The target is a hemoglobin from Pseudomonadota: MSEGVYQRIGGAATIDRVVESFYAAMETLPQAKTIRAMHADNLDGVKKVLKKYLSEWTGGPALYSPERGAPRMRQRHMGFSIDNAARDAWMACMDAALDAHIADLQARAELRAAMKKLADWMRNAE

The starting nanobody, numbered sequentially along its chain: QVQLQESGGGLVQAGGSLRLSCAASGRTIIIFLMGWYRQAPGKEREFVATINVLSATKYADSVKGRFTISRDNAKNTVYLQMNSLKPEDTAVYYCAALNEPGVSGLTNPSDYDYWGQGTQVTVSS

Predicted starting complex, target first:
């Protein structure tokens, strides 16, 4: 009987580590300077939101939609220029976090592919 | 943009089963969330089940344990396996889709951008 992605990656503890590593990479990777600059100095709020989103998106506890409703991510990002370089930097940070914290190779690949589709979809500039 | 085509409805006796299908088509489009809704005469369209791109699901309480939503490996077709059908399951069943990243907890019909034409399910006693 197959489990959902949330359970296969290790649930909330893994999501916590992935999100923390993702933003840590954003602080340090040279190619991530532009996307880091799109964020406030304090990342605590965006980390909390992303953890709730990923919990629900992967099939875990529904922590996001009761508080924030539909994600409407393109609408929420209309004030930012998300070009190919920003998309690539975002994925570089995410790939590093996924590789560091998800041991289940199948679940990691499934999540990476979905993350790439999300990142590709978010692009609004060349 | 997105066209949704339901199939599999029909007449069935109480206790029986039906499998609904919904195929999504359109130009280069990513379907992140798909769901089933139903509308009985005189009632508002109500949530039945959703499934997202990672196969995360949610069900209405009235159908849990009897209905199963799934998607095929090609990702643009979803199914609703309906078992142990009851007369109160009689309704037009609609497929809905959202081409923005979505979570399975989105159950309000207004959250969805695309709708199919509907397929009638009639459960006789």
């Amino acid at each position: 009987m197959s489990e959902g992605v949330y359970q296969r990656i290790g649930g909330a503890a893994t999501i916590d580590r992935v999100v923390e590593s993702f933003y840590a990479a954003m602080e340090t990777l040279p190619q991530a300077k532009t996307i880091r600059a799109m964020h406030a100095d304090n990342l605590d709020g965006v980390k909390k939101v992303l953890k709730k989103y990923l919990s629900e998106w992967t099939g875990g506890p529904a922590l996001y939609s009761p508080e924030r409703g539909a994600p409407r991510m393109r609408q929420r990002h209309m004030g930012f220029s998300i070009d190919n370089a920003a998309r690539d930097a975002w994925m570089a940070c995410m790939d590093a976090a996924l590789d560091a914290h998800i041991a289940d190779l199948q679940a990691r690949a499934e999540l990476r592919a979905a993350m790439k589709k999300l990142a590709d979809w978010m692009r609004n500039a060349e | 943009q997105v066209q949704l085509q339901e199939s599999g409805g029909g007449l069935v006796q109480a206790g029986g089963s039906l499998r609904l299908s919904c195929a999504a088509s359109g130009r280069t489009i990513i379907i992140f969330l798909m769901g089933w809704y139903r509308q009985a005469p005189g009632k508002e369209r109500e949530f039945v089940a959703t499934i997202n791109v990672l196969s995360a699901t949610k069900y209405a309480d009235s159908v849990k344990g009897r209905f199963t939503i799934s998607r095929d490996n090609a990702k643009n077709t979803v199914y609703l396996q309906m078992n142990s059908l009851k007369p109160e399951d009689t309704a037009v069943y609609y497929c809905a889709a959202l081409n923005e990243p979505g979570v399975s907890g989105l159950t309000n019909p207004s959250d969805y951008d695309y709708w199919g034409q509907g397929t009638q399910v009639t459960v006789s006693s």

Every structure here, and every call on whether binding rises, falls or holds, is computed rather than measured.

## Variant 1: A56L/E100V

The binder's A56, in CDR2, only grazes target residues E56 to G59, while its E100, in CDR3, rests against target W121. The predicted verdict on A56L/E100V is a loss, so the starting design remains the running best. The variant cannot be placed reliably on the target, and neither mutation can be singled out as the cause.

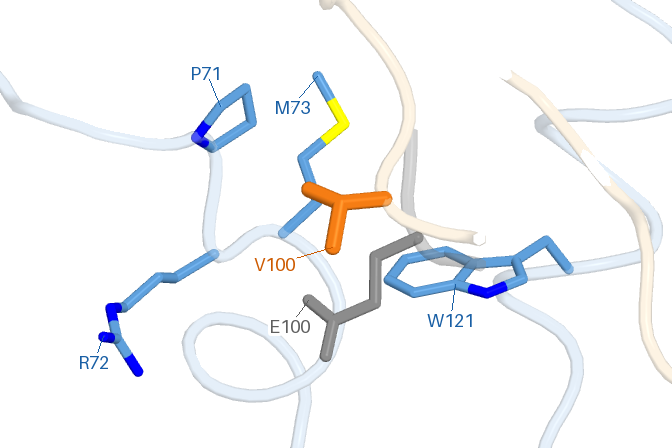
E100V near target P71, R72, M73 and W121, with the old side chain gray, the new one orange and target residues blue. Only one of the repeated predictions is pictured each time, with dashes for its possible hydrogen bonds; a bond that most other predictions lack is treated as absent in the text.

## Variant 2: L54D/D111L

L54 in CDR2 sits in a largely hydrophobic patch formed by target W57, T58, L111 and A114, whereas D111 in CDR3 has no consistent partner. If L54D/D111L is applied, binding is expected to drop sharply. No dependable pose emerges. Burying a carboxylate among nonpolar side chains is a plausible cause, though the second mutation may contribute.

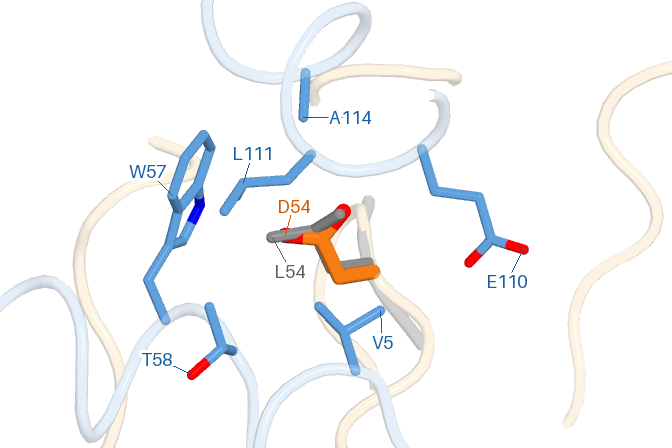
L54D laid onto the earlier design's pose, among target W57, T58, L111 and A114.

## Variant 3: E100Y

The binder's E100, which leans on target W121, now changes alone. Evaluating E100Y suggests better binding, and the variant becomes the running best. The tyrosine keeps the W121 contact and also reaches target A70, M73 and R74. A broad aromatic ring probably covers this surface better than glutamate does, and it costs less to take out of water.

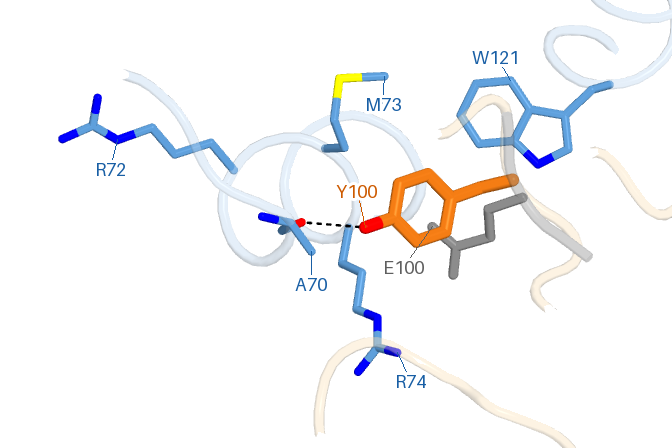
E100Y beside target A70, M73, R74 and W121.

## Variant 4: Y100F

This mutation removes the hydroxyl from binder Y100, which touches target A70, M73, R74 and W121. With Y100F in place, predicted binding is about the same as for the running best, so tyrosine stays. Phenylalanine trades target A70 for P71 and keeps the other partners, while binder L106 also loses A70. The ring, more than the hydroxyl, seems to supply the benefit.

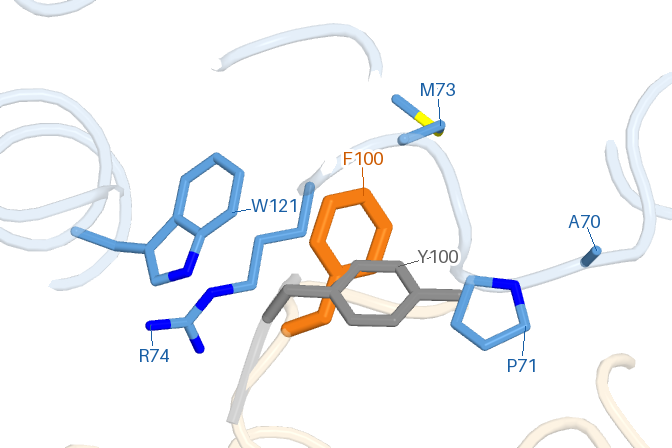
Y100F with target A70, P71, M73, R74 and W121.

## Variant 5: P101V/D111Y

P101 in CDR3 nestles against target L118 and W121, and its backbone hydrogen-bonds to target Y53. Binder D111 makes no lasting contact. Against the running best, P101V/D111Y computes as strongly negative for binding. There is no trustworthy complex to inspect. Proline restricts the backbone, so replacing it may loosen a loop shape that fits the target, but its effect is not separated from that of D111Y.

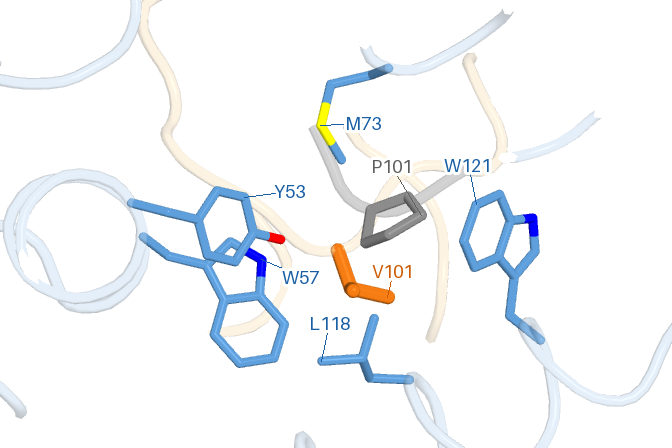
P101V laid onto the earlier design's pose, near target Y53, L118 and W121.

## Variant 6: S104E/D113R

Neither S104 nor D113, both in CDR3, has a steady hold on the target. S104E/D113R is predicted to weaken binding severely. The binding mode becomes uncertain, and the old contacts do not explain the loss. The altered charges might disturb the conformation of CDR3, but that is a guess.

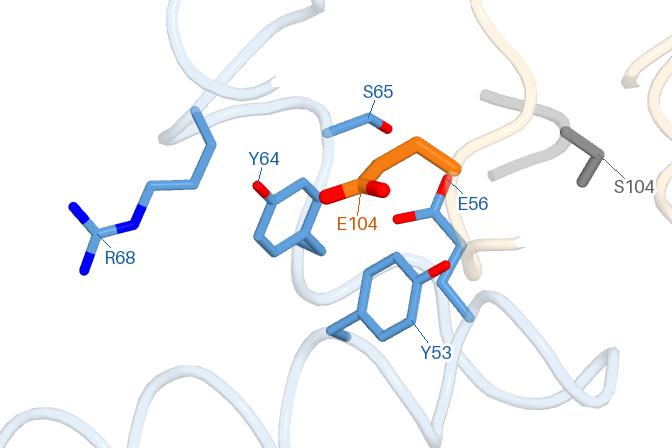
S104E laid onto the earlier design's pose, with target Y53, E56, Y64, S65 and R68.

## Variant 7: G102P/V103W

In CDR3, G102 brushes target W57, and V103 fits against target Y53, E56 and W57. For G102P/V103W, the computed verdict is a heavy loss. The modelled placement is unreliable, and either mutation could be responsible. Proline forbids many backbone angles open to glycine, and tryptophan may be too large for the space valine occupies.

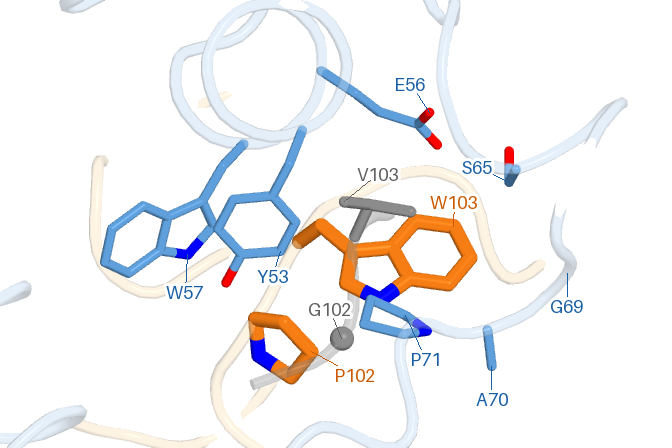
G102P and V103W near target Y53, E56, W57, S65 and A70.

## Variant 8: N52Q

N52 in CDR2 hydrogen-bonds to the backbone of target W57. If the binder takes N52Q, predicted binding falls steeply. No convincing pose is found. Glutamine offers the same amide on a chain one methylene longer, which suggests that this site depends on exact reach and that keeping the functional group is not enough.

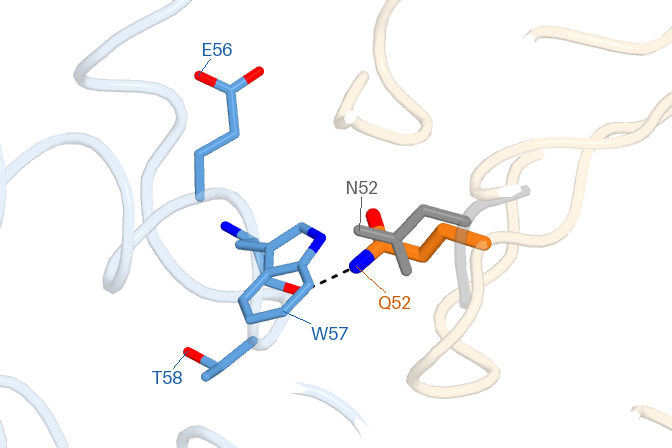
N52Q next to target E56, W57 and T58.

## Variant 9: F32Q

F32 in CDR1 lies against K117, L118 and W121 on a target helix. Modelling F32Q points to poorer binding. The glutamine finds no stable partner, and binder V53 loses its contact with target K117. The likely cost is nonpolar packing that is removed with nothing to replace it.

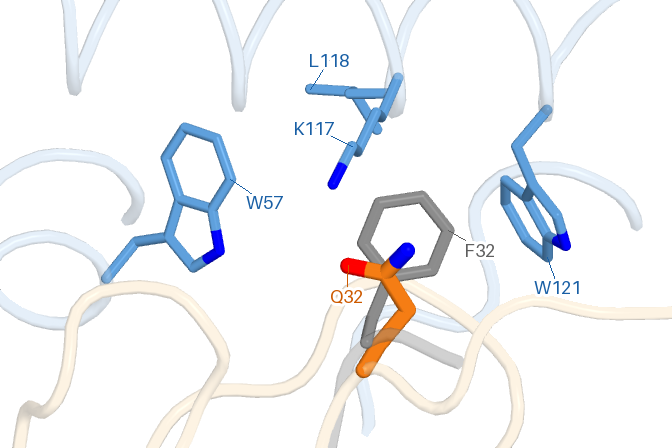
F32Q with target W57, K117, L118 and W121.

## Variant 10: Y112F

Y112 in CDR3 does not consistently touch the target. With Y112F, modelled binding is roughly level with the running best, and the mutation is not kept. Phenylalanine makes no regular contact either, so the hydroxyl appears to matter little here.

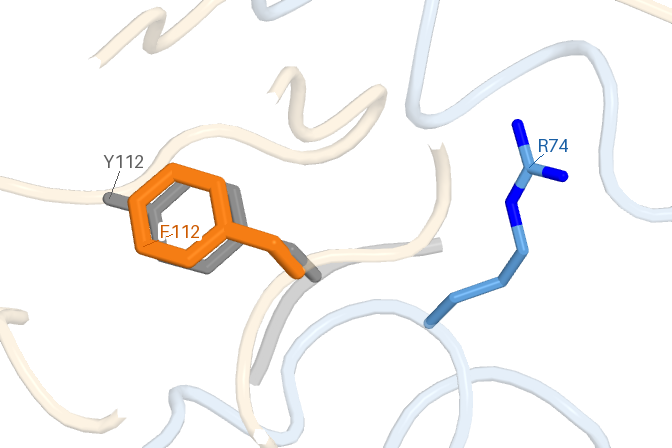
Y112F shown with target R74.

## Variant 11: L54F

Binder L54 occupies the patch made by target W57, T58, L111 and A114. Compared with the running best, the computed outcome for L54F is strongly negative. The variant has no well-defined position on the target. Since phenylalanine is also hydrophobic, the patch probably selects for size and shape as well, and a rigid ring may not fit where leucine does.

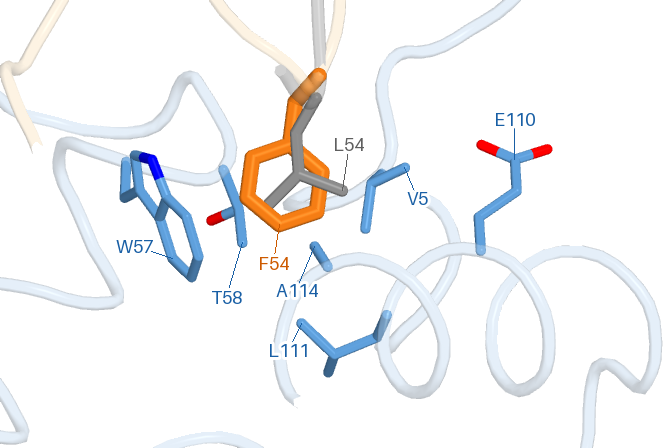
L54F among target V5, W57, T58, L111 and A114.

## Variant 12: V53I/N99D

V53 in CDR2 touches target W57 and K117, and N99 in CDR3 hydrogen-bonds through its backbone to target W121. V53I/N99D is predicted to strengthen binding, and both mutations join E100Y in the running best. Each new residue keeps the same partners, so the contacts alone do not explain the gain. Isoleucine may fill its space more fully, or aspartate may improve the electrostatics, but neither can be credited separately.

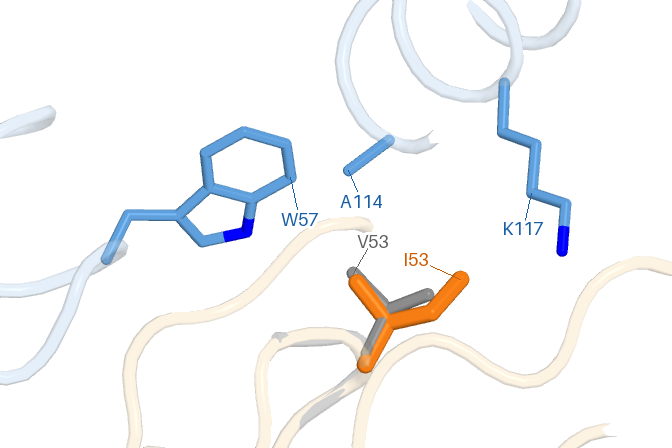
V53I beside target W57, A114 and K117.

## Variant 13: I30Q/P101W

I30 in CDR1 rests on target K117. Binder P101 contacts target L118 and W121 and has a backbone hydrogen bond to target Y53. The prediction for I30Q/P101W comes back as a large loss.

Q30 hydrogen-bonds to K117, and W101 keeps proline's partners while adding target P71, M73 and M122. Elsewhere in the binder, I53 and L106 gain contacts and F32 comes off its helix. Extra contacts need not mean a better fit. Both variants that replace P101 fare badly, consistent with a need for its compact, rigid ring, although each carries a second mutation.

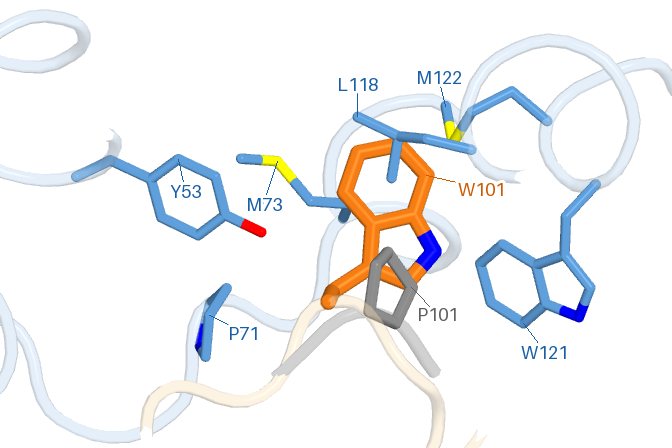
P101W among target Y53, P71, M73, L118, W121 and M122.

## Variant 14: I30D/V103T

Binder I30 touches target K117, while binder V103 sits against target Y53, E56, W57 and Y64. If I30D/V103T is introduced, binding is expected to stay flat, so the running best is unchanged. D30 forms a salt bridge with K117, and T103 loses Y64. Binder I31, I53 and P101 pick up contacts as F32 loses its own. The two mutations could each be neutral, or they could cancel.

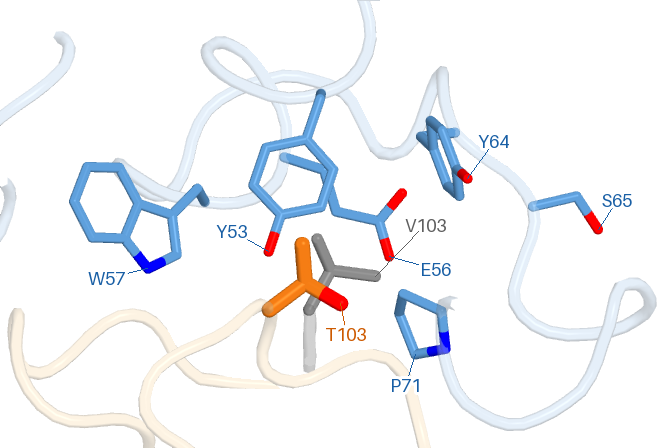
V103T with target Y53, E56, W57 and Y64.

## Variant 15: D99F

Binder D99 uses its backbone to hydrogen-bond to target W121. The calculation for D99F suggests essentially unchanged binding, and aspartate stays. Phenylalanine preserves that bond and adds packing against W121. Binder I31, I53 and Y100 gain contacts, while F32 again disengages. A bond made by the backbone may explain why such different side chains are tolerated, and the negative charge looks dispensable.

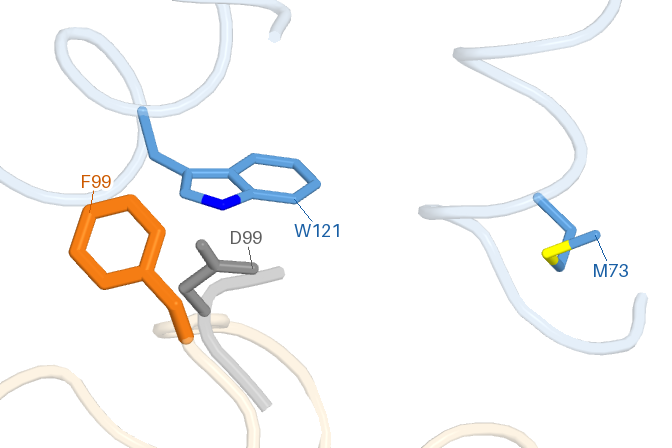
D99F near target M73 and W121.

## Variant 16: I30D

Here binder I30, which lies against target K117, is the only residue changed. With I30D in place, predicted binding is stronger than for the running best, and the mutation is carried forward.

Aspartate still packs against K117 and adds a salt bridge, the likely source of the gain. Binder I31 now meets target K117 and W121, and binder I53 reaches target A114, perhaps making up for F32 leaving that helix. Variant 14 differs only by V103T, so the polar threonine probably offset the benefit there.

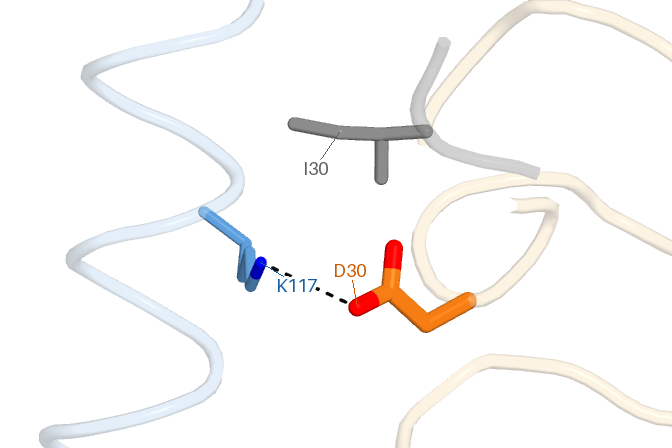
I30D beside target K117, with the old binder laid onto the new pose.

## Variant 17: A56E

The binder's A56 makes only glancing contact with target E56, W57, T58 and G59. Computed against the running best, A56E is strongly negative for binding. The new glutamate presses on T58 and G59 but lies close to the target's own E56, so charge repulsion is the likely problem. Binder Y100 also loses a hydrogen bond to target Y64, and binder L106 swaps target S65 for P71.

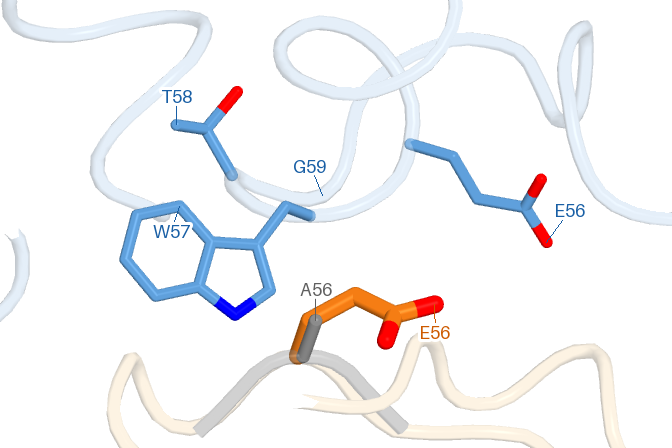
A56E on the binder, near target E56, W57, T58 and G59.

## Variant 18: L54I/G105Y

Binder L54 contacts target W57, T58, L111 and A114, and the backbone of G105 in CDR3 hydrogen-bonds to target E56. L54I/G105Y is predicted to weaken binding greatly.

Isoleucine retains leucine's partners and adds target V5, while Y105 touches target P66 and no longer bonds to E56. Binder P101 switches its backbone bond from target Y53 to W57, binder Y100 loses its bond to target Y64, and binder I31 leaves target W121. This suggests that replacing glycine distorts CDR3, though L54I may share the blame.

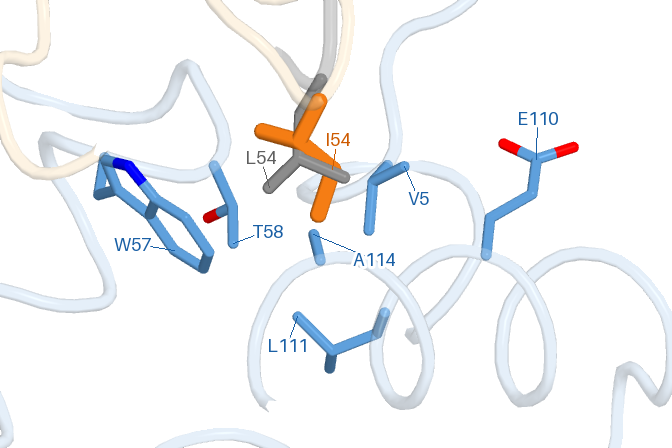
L54I among target V5, W57, T58, L111 and A114.

## The overall best

Variant 16, carrying I30D/V53I/N99D/E100Y, is the best design and is predicted to bind far better than the start, with a confidently modelled interface.

Its sequence: QVQLQESGGGLVQAGGSLRLSCAASGRTIDIFLMGWYRQAPGKEREFVATINILSATKYADSVKGRFTISRDNAKNTVYLQMNSLKPEDTAVYYCAALDYPGVSGLTNPSDYDYWGQGTQVTVSS

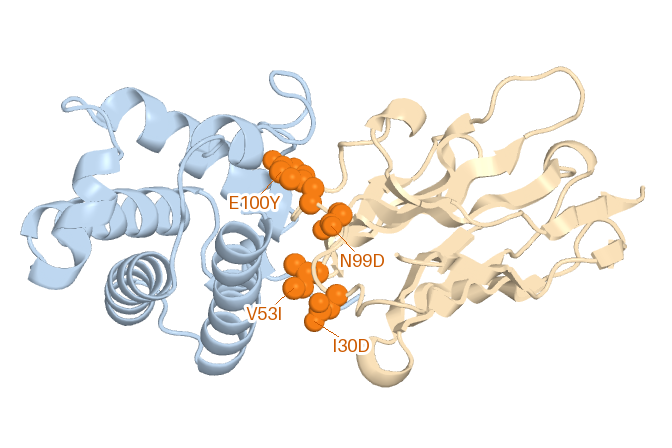
The final complex, with the target pale blue, the binder pale orange and the side chains that differ from the start as orange spheres.

## What this target wants

The predictions favor a binder that covers the nonpolar surface around target W57 and W121 with closely fitting side chains. In CDR2, that means asparagine at 52 for its hydrogen bond, an aliphatic residue such as isoleucine at 53, and leucine at 54. In CDR3, they favor an aromatic ring at 100 and valine over threonine at 103, while 99 and 112 tolerate phenylalanine. Binder P101, G102 and G105 look worth keeping, though that evidence comes from paired mutations. In CDR1, aspartate at 30 complements target K117, with hydrophobic support from binder I31 or F32.

The predictions disfavor glutamate at binder position 56, a longer amide at 52, an aromatic ring or probably a charge at 54, and glutamine in place of a packed F32. Added bulk or altered charge in CDR3 from 101 to 105 also looks risky, even where the original residue has no steady partner on the target.